Recognition of a bacterial iron-only hydrogenase system regulator by a nanobody

The target, a bacterial iron-only hydrogenase system regulator: MKKSIVVIHMHRRRTAAARVQKALTDYGCIIKTRLGIHDGVLDKCSDEGLILLEVVGAPGETRALEKALKACPGVKTKTVAIPL

The starting nanobody: QVQLVESGGGLVQAGGSLRLSCAASGRTSNILLMGWFRQAPGKERDIVAAIRWSSGRAYYADSVKGRFTISRDNAKNTVYLQMNSLKPEDTAVYYCNAVSLDLEKDEIPLSWGQGTQVTVSS

Co-folded model of the target and the binder:
């Protein structure tokens, strides 16, 4: 088991969120922590989305999650392995 | 690239307080999020707190809620971690991190500081 940080940036949350949510649900067993940190609560109209995950799983599981996220249109993602 | 420099670590008795600072320099105009992780001896690096740079909205790990407060100063490109009611299990190296948006490379790079030691004695 390896720990990774996965960052997910959605340029247009309204068009991307459903696919991103499905990927997170499908891989929920390896997601230790999920933070949805959105911009513009006071602005009410921000469509940008930012999610940070702590992921603990086999490397193949983490790669599969990353692949599913990269397949989402308008989504940028970065996975960083946590050094021991 | 964003460079991160932590400060404020040290030795403190249980129940005490410390304030950590992390100053960002370099390409800071597109910071999306800054935060703190910690790594105790023999353990993995765990998230402690994070703050959304634009809004100031914060996240805290369950183990630190109510004791730690993350804040930021956008003008100084600095994030702070106020640590109160410290416990021996808070002993760790604390690492600052930043998540940035690089539009030219279409990337979201993640940067780490060098770490600052916090030791809580009983």
């Amino acid at each position: 088991m390896k720990k990774s940080i996965v960052v997910i940036h959605m340029h247009r949350r309204r068009t991307a969120a459903a696919r991103v949510q499905k990927a997170l649900t499908d891989y929920g067993c390896i997601i230790k922590t999920r933070l949805g940190i959105h911009d513009g609560v006071l602005d009410k109209c921000s469509d940008e989305g930012l999610i940070l995950l702590e992921v603990v799983g086999a490397p193949g599981e983490t790669r599969a999650l990353e692949k599913a996220l990269k397949a989402c249109p308008g989504v940028k993602t970065k996975t960083v392995a946590i050094p021991l | 690239q964003v460079q991160l420099v932590e400060s404020g670590g040290g030795l403190v008795q249980a129940g005490g307080s410390l304030r950590l600072s992390c100053a960002a320099s370099g390409r800071t105009s597109n910071i999306l999020l800054m935060g703190w992780f910690r790594q105790a001896p023999g353990k993995e690096r765990d998230i402690v707190a994070a703050i959304r740079w634009s809004s100031g909205r914060a996240y805290y790990a369950d183990s630190v809620k109510g004791r730690f407060t993350i804040s930021r100063d956008n003008a100084k490109n600095t994030v702070y971690l106020q640590m109160n009611s410290l416990k021996p299990e808070d002993t760790a190296v604390y690492y600052c991190n930043a998540v940035s948006l690089d539009l030219e490379k279409d990337e979201i790079p993640l940067s780490w500081g060098q770490g600052t030691q916090v030791t809580v004695s009983s």

The site is a sheet of target strands bearing hydrophobic I5, V7, L35, L50, L52 and V80, along with H9 and several lysines. Beside it, a target loop runs from I37 through acidic D39 to V41. The binder's CDR2 faces this loop, while CDR1, CDR3 and the framework cover the sheet.

Every complex described here is a computer model, and every outcome is a prediction drawn from such models, not a measurement. Numbering is sequential along each chain and follows no antibody scheme. Each round edits the reference, the best binder so far.

Round 1. The edits are L to A at position 33, L to Y at 103, E to D at 107 and I to L at 108. Binder L33 touches target I37, L50 and L52, binder I108 lies against target V7, H9 and K76 through K78, and the other two lack steady contacts. Predicted binding is about unchanged, and the starting design remains the reference. Binder D107 gains a salt bridge to target K78, perhaps offsetting the packing lost at 33.

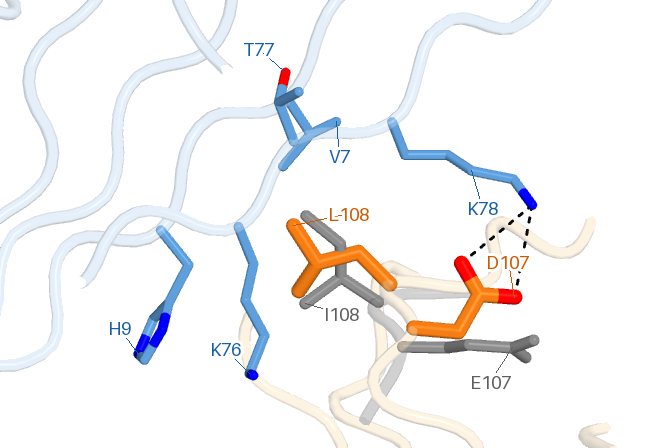
I to L at 108 and E to D at 107 near target V7, H9 and K78, with old side chains gray, new ones orange and target residues blue. The close-ups each come from a single predicted structure, whose polar contacts are dashed; some don't hold up in repeat predictions, and the text doesn't count them.

Round 2. L to A at position 33 and I to L at 108 now accompany L to G at 101, where leucine rests on target H9 and K76. The set is predicted to diminish binding and is dropped. Glycine makes no lasting contact. Since the other two edits were tolerated in round 1, lost packing at 101 is the likeliest cause.

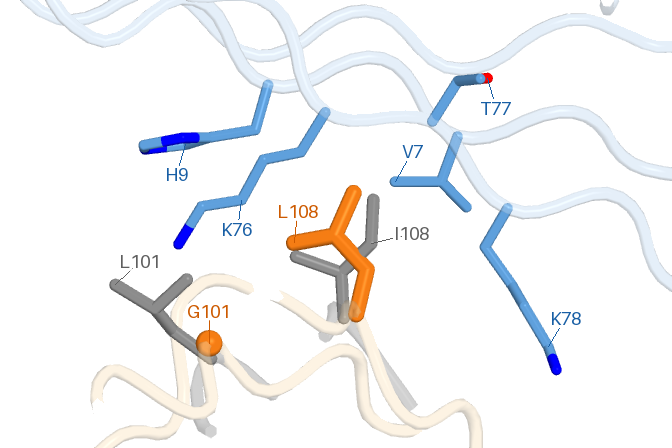
I to L at 108 and L to G at 101, beside target H9 and K76.

Round 3. L to A at position 33 and I to L at 108 return with S to K at 54 and L to R at 103. Binder S54 hydrogen-bonds to target D39, while binder L103 has no steady partner. Binding is predicted to stay roughly level, so the reference stands. Binder K54 only grazes target D39, but binder R103 pairs with target E48, so gains and losses may cancel.

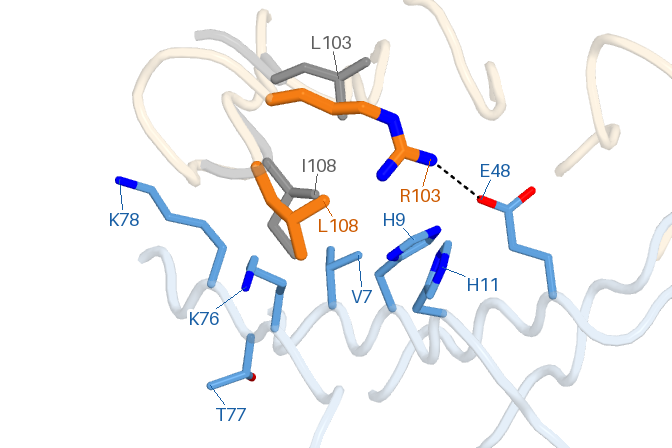
I to L at 108 and L to R at 103, with target V7, H9 and E48.

Round 4. S to K at position 54, facing target D39, is paired with I to V at 108, over target V7 and H9. The pair is predicted to boost binding and enters the reference. The lysine lies along target D39 and bonds to it through its own backbone, while valine keeps most of isoleucine's contacts. Either the loop contact or the more compact fit could be responsible.

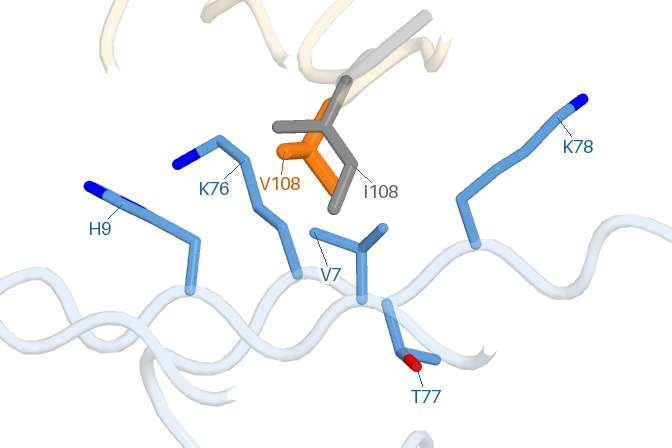
I to V at 108, against target V7, H9 and K76.

Round 5. The edits are R to K at position 57 and Y to N at 59, whose old side chains touch target I37 and L35 respectively. They are predicted to diminish binding, and neither is kept. Lysine moves to target V41, and asparagine still meets target L35. Binder R52 loses its bonds to target I37 and D39, suggesting a looser hold on the loop.

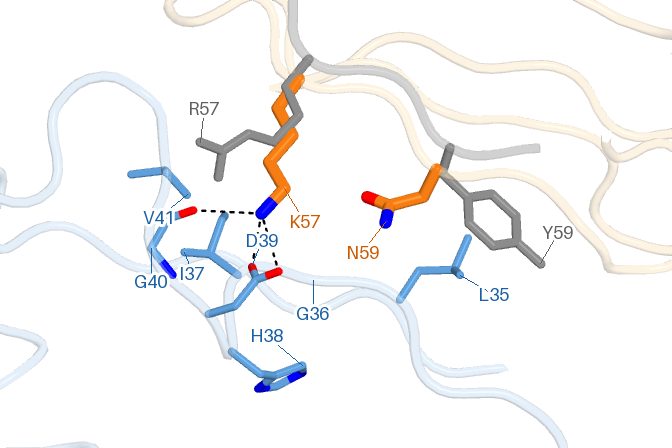
Y to N at 59 and R to K at 57, along target L35 through V41.

Round 6. This round combines R to L at position 57, V to I at 99, V to Q at 108 and L to M at 110. Binder R57 touches target I37, and the other three converge on target V7. The edits are predicted to diminish binding greatly and are discarded. The pose shifts, glutamine finds no stable partner, and binder I47 parts from target E54. A polar amide may suit the hydrophobic patch poorly, though it is not tested alone.

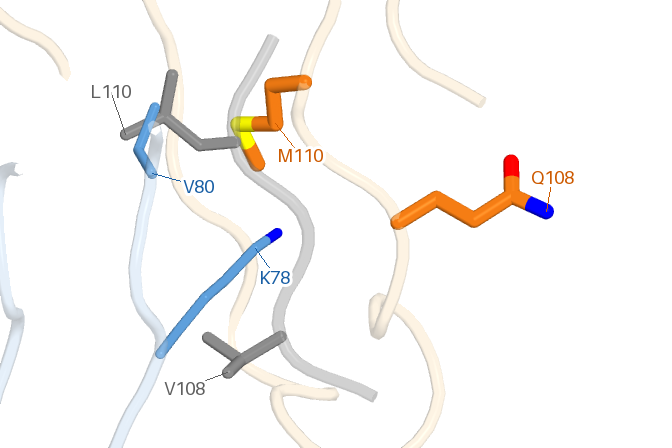
V to Q at 108 and L to M at 110 near target K78 and V80, with the old binder laid onto the new pose.

Round 7. The variant carries L to A at position 33, L to W at 101, V to L at 108 and L to M at 110. The old residues together cover target I5, V7, H9, L50, L52, K76 and T77. Predicted binding diminishes sharply, and the reference holds. No reliable pose emerges, so contacts cannot explain the loss, although crowding by larger CDR3 side chains is conceivable.

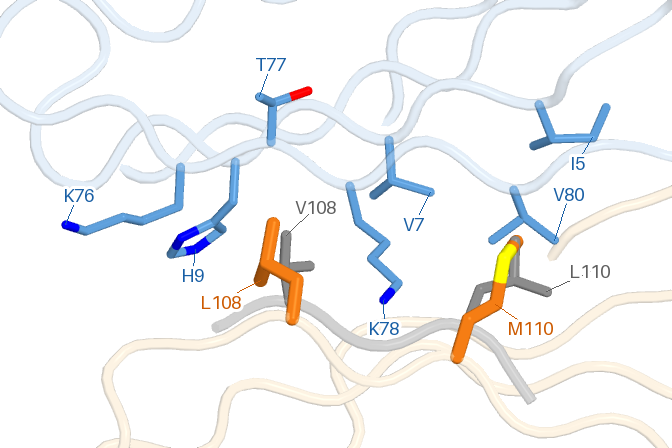
V to L at 108 and L to M at 110, with target I5, V7 and V80.

Round 8. L to A at position 33 joins S to V at 55, Y to R at 59 and L to F at 110. In order, the old residues touch target L50 and L52, D39, L35, and I5 and V7. The combination is predicted to boost binding and becomes the reference. Alanine barely reaches the target, and valine keeps packing on target D39 without serine's hydrogen bonds. Arginine adds a bond to the backbone of target G36, and phenylalanine spans target I5, V7 and V80. These last two gains plausibly outweigh the losses.

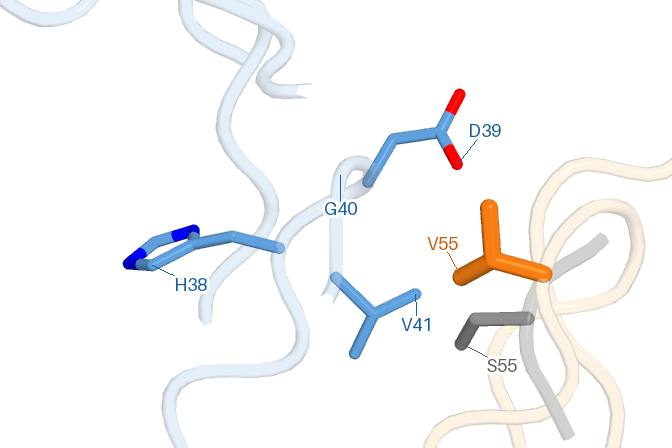
S to V at 55, beside target H38 through V41.

Round 9. The edits are V to S at position 55, L to M at 101, V to L at 108 and F to L at 110. Binder V55 meets target D39, and the others cover the sheet around target V7 and H9. The variant is predicted to diminish binding and is set aside. Serine restores its hydrogen bonds, but binder W112 leaves target V80. Losing the aromatic ring may matter, though the largely preserved contacts give no clear answer.

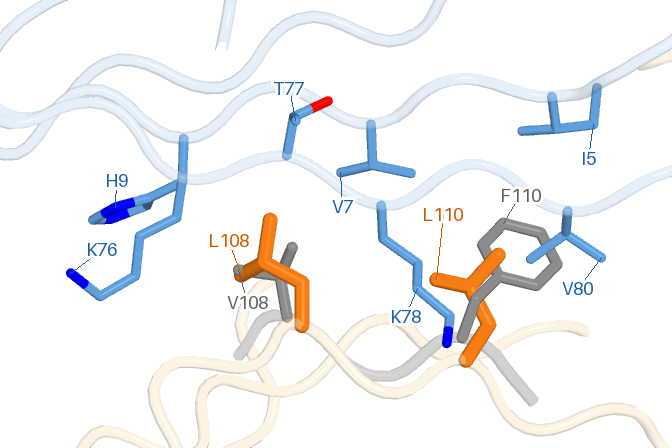
V to L at 108 and F to L at 110, over target V7, K78 and V80.

Round 10. K to R at position 54 comes with V to Q at 108 and F to I at 110. The lysine lies on target D39, and the other two share target V7. These edits are predicted to diminish binding severely, and none carries forward. The model settles on no dependable pose. Glutamine at 108 recurs from round 6, which makes it a suspect.

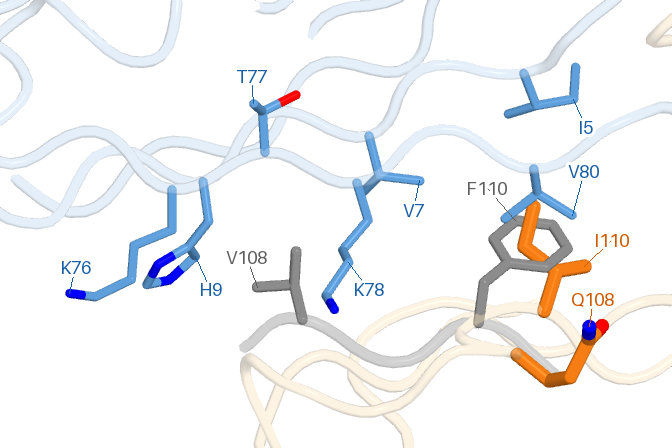
F to I at 110 and V to Q at 108, with target I5, V7 and H9.

Round 11. The edits are A to Q at position 50, R to H at 57 and F to H at 110. Alanine sits against target I37, arginine brushes the same loop, and phenylalanine covers target I5, V7 and V80. Predicted binding is greatly diminished, leaving the reference in place. With the pose uncertain, crowding at 50 and added polarity at 110 are only conjectures.

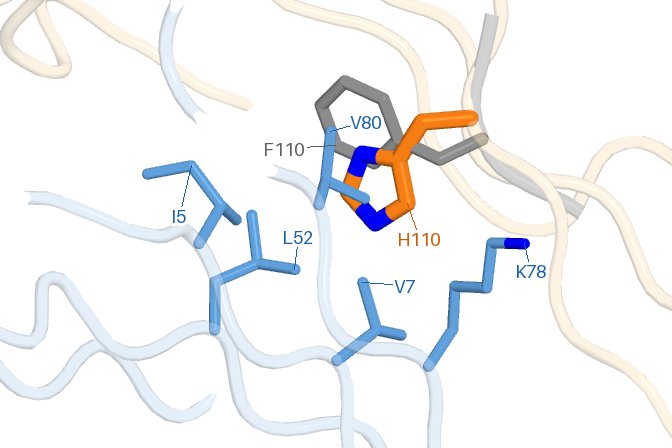
F to H at 110 near target I5, V7 and V80, with the variant laid onto the earlier design's pose.

Round 12. R to S at position 52 accompanies L to M at 101 and P to V at 109. Arginine contacts target I37 through D39 and L50, and forms a salt bridge with target E48. Leucine touches target H9 and K76, and proline has no steady contact. The edits are predicted to boost binding, and all enter the reference. Serine hydrogen-bonds to target D39, as do the backbones of binder K54 and V55. Methionine retains target H9, and valine stays clear of the interface. A small residue at 52 may let CDR2 close around the carboxylate, although the companion edits could contribute.

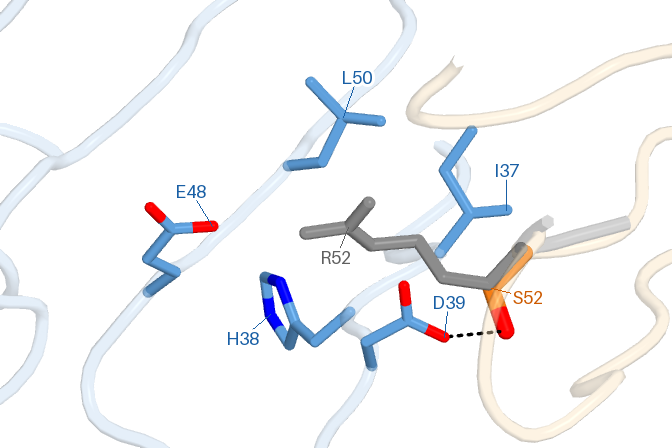
R to S at 52, with target I37, D39 and E48.

Round 13. The edits are R to M at position 57, which bonds to the backbone of target G40, and V to R at 108, which touches target V7 and K78. Together they are predicted to diminish binding and are dropped. Methionine rests on target H38, while the new arginine leaves target V7 for H9 and K76. Its hydrogen bond to the histidine may not repay the lost contacts or a positive charge near target lysines.

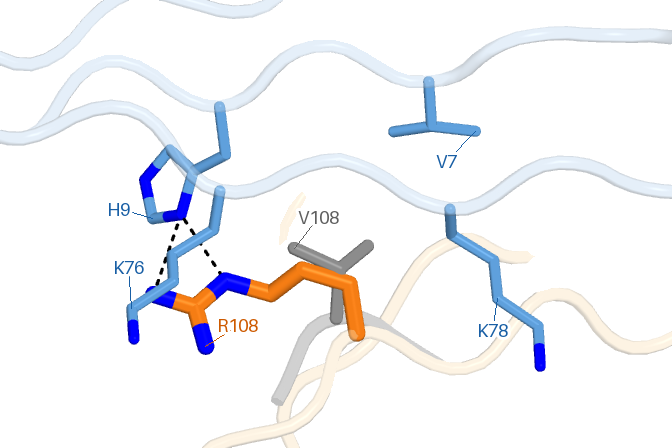
V to R at 108, among target V7, H9, K76 and K78.

Round 14. This round makes M to W at position 101, L to Y at 103, V to L at 108 and F to L at 110. Methionine touches target H9, position 103 is free, and the last two share target V7. Predicted binding diminishes, so the reference stays. Tryptophan and both new leucines reach more target residues, yet binder R45, S52 and V99 lose packing. Extra bulk at 101 and 108 may unsettle the fit elsewhere.

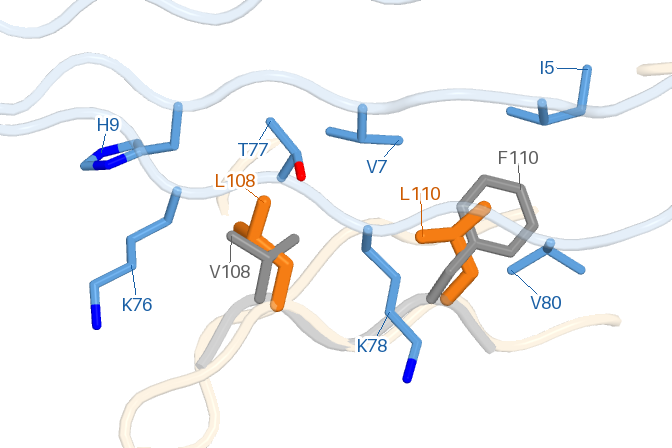
V to L at 108 and F to L at 110, near target V7, H9 and K78.

Round 15. S to Y at position 52 and R to G at 57 replace residues bonded to target D39 and G40. The pair is predicted to diminish binding and is not retained. Tyrosine reaches target I37, H38, E48 and L50, much as arginine once did, and glycine scarcely touches the loop. Binder K54 and V55 lose their backbone bonds to target D39, consistent with bulk at 52 obstructing that arrangement.

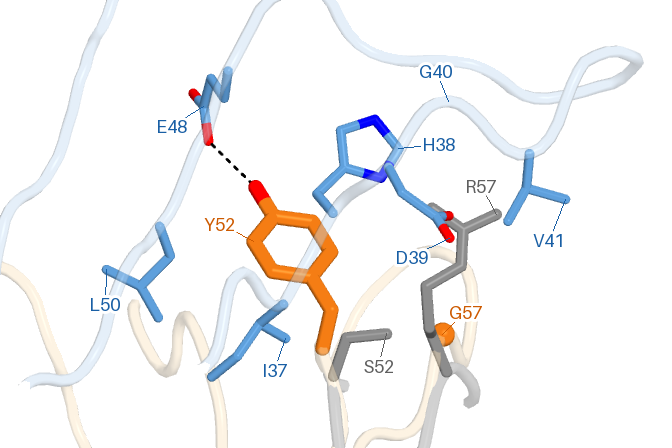
S to Y at 52 and R to G at 57, with target I37, D39 and E48.

Round 16. The edits are L to P at position 32, S to T at 52 and F to S at 110. The old residues meet target L50, D39 and the patch around V7, respectively. Binding is predicted to diminish steeply, and the reference is unchanged. No trustworthy pose is available to explain this, but stripping hydrophobic cover at 110 or constraining CDR1 with proline could each be costly.

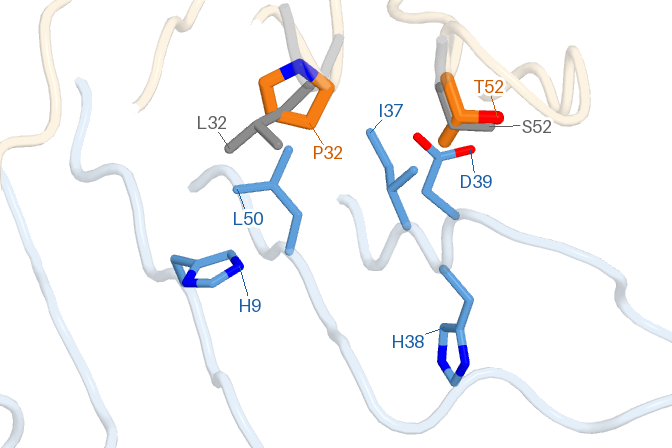
S to T at 52 and L to P at 32, near target H9, D39 and L50.

Round 17. S to L at position 52 joins K to Y at 54, R to T at 57 and M to Q at 101. The first two old residues hold target D39, and the others meet target G40 and H9. The set is predicted to diminish binding greatly and is discarded. Leucine turns to target I37, H38 and L50, tyrosine and threonine make little contact, and glutamine keeps target H9. The hydrogen bonds from 52, 54 and 55 to target D39 all disappear, probably explaining much of the loss.

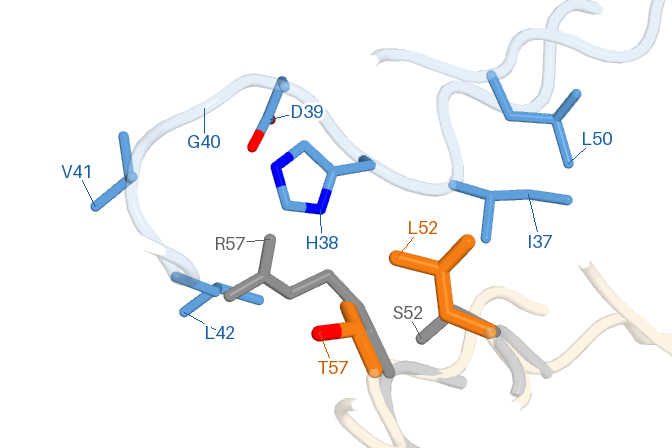
S to L at 52 and R to T at 57, beside target I37, D39 and L50.

The best design is the reference from round 12, which is predicted to bind far better than the start: QVQLVESGGGLVQAGGSLRLSCAASGRTSNILAMGWFRQAPGKERDIVAAISWKVGRARYADSVKGRFTISRDNAKNTVYLQMNSLKPEDTAVYYCNAVSMDLEKDEVVFSWGQGTQVTVSS

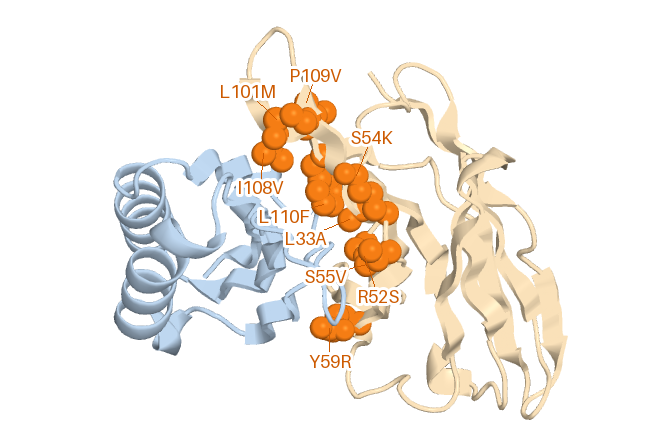
The final complex, with the target pale blue, the binder pale orange and side chains that differ from the start as orange spheres.

The predictions favor hydrophobic cover on the sheet and hydrogen bonding at the loop. On the sheet, they favor compact V108 and aromatic F110 in the binder, over the patch formed by target I5, V7 and V80, with leucine or methionine at 101 against target H9. Binder L32 and V99 add packing on target L50. The binder's framework residues F37, E44 through I47 and W112 complete the modeled interface, including salt bridges to target K3 and K32, but were never edited.

At the loop, the predictions favor a small hydrogen-bond donor, serine, at binder position 52, which joins the backbone at 54 and 55 in holding target D39. Arginines at 57 and 59 bond to the backbone of target G40 and G36. Alanine is tolerated at 33, and new salt bridges from 103 or 107 bring no evident predicted gain.

The predictions disfavor variants with bulk at 52, glycine or tryptophan at 101, glutamine or arginine at 108, or smaller or polar replacements for phenylalanine at 110. Because every round changes several residues together, each of these preferences remains an inference.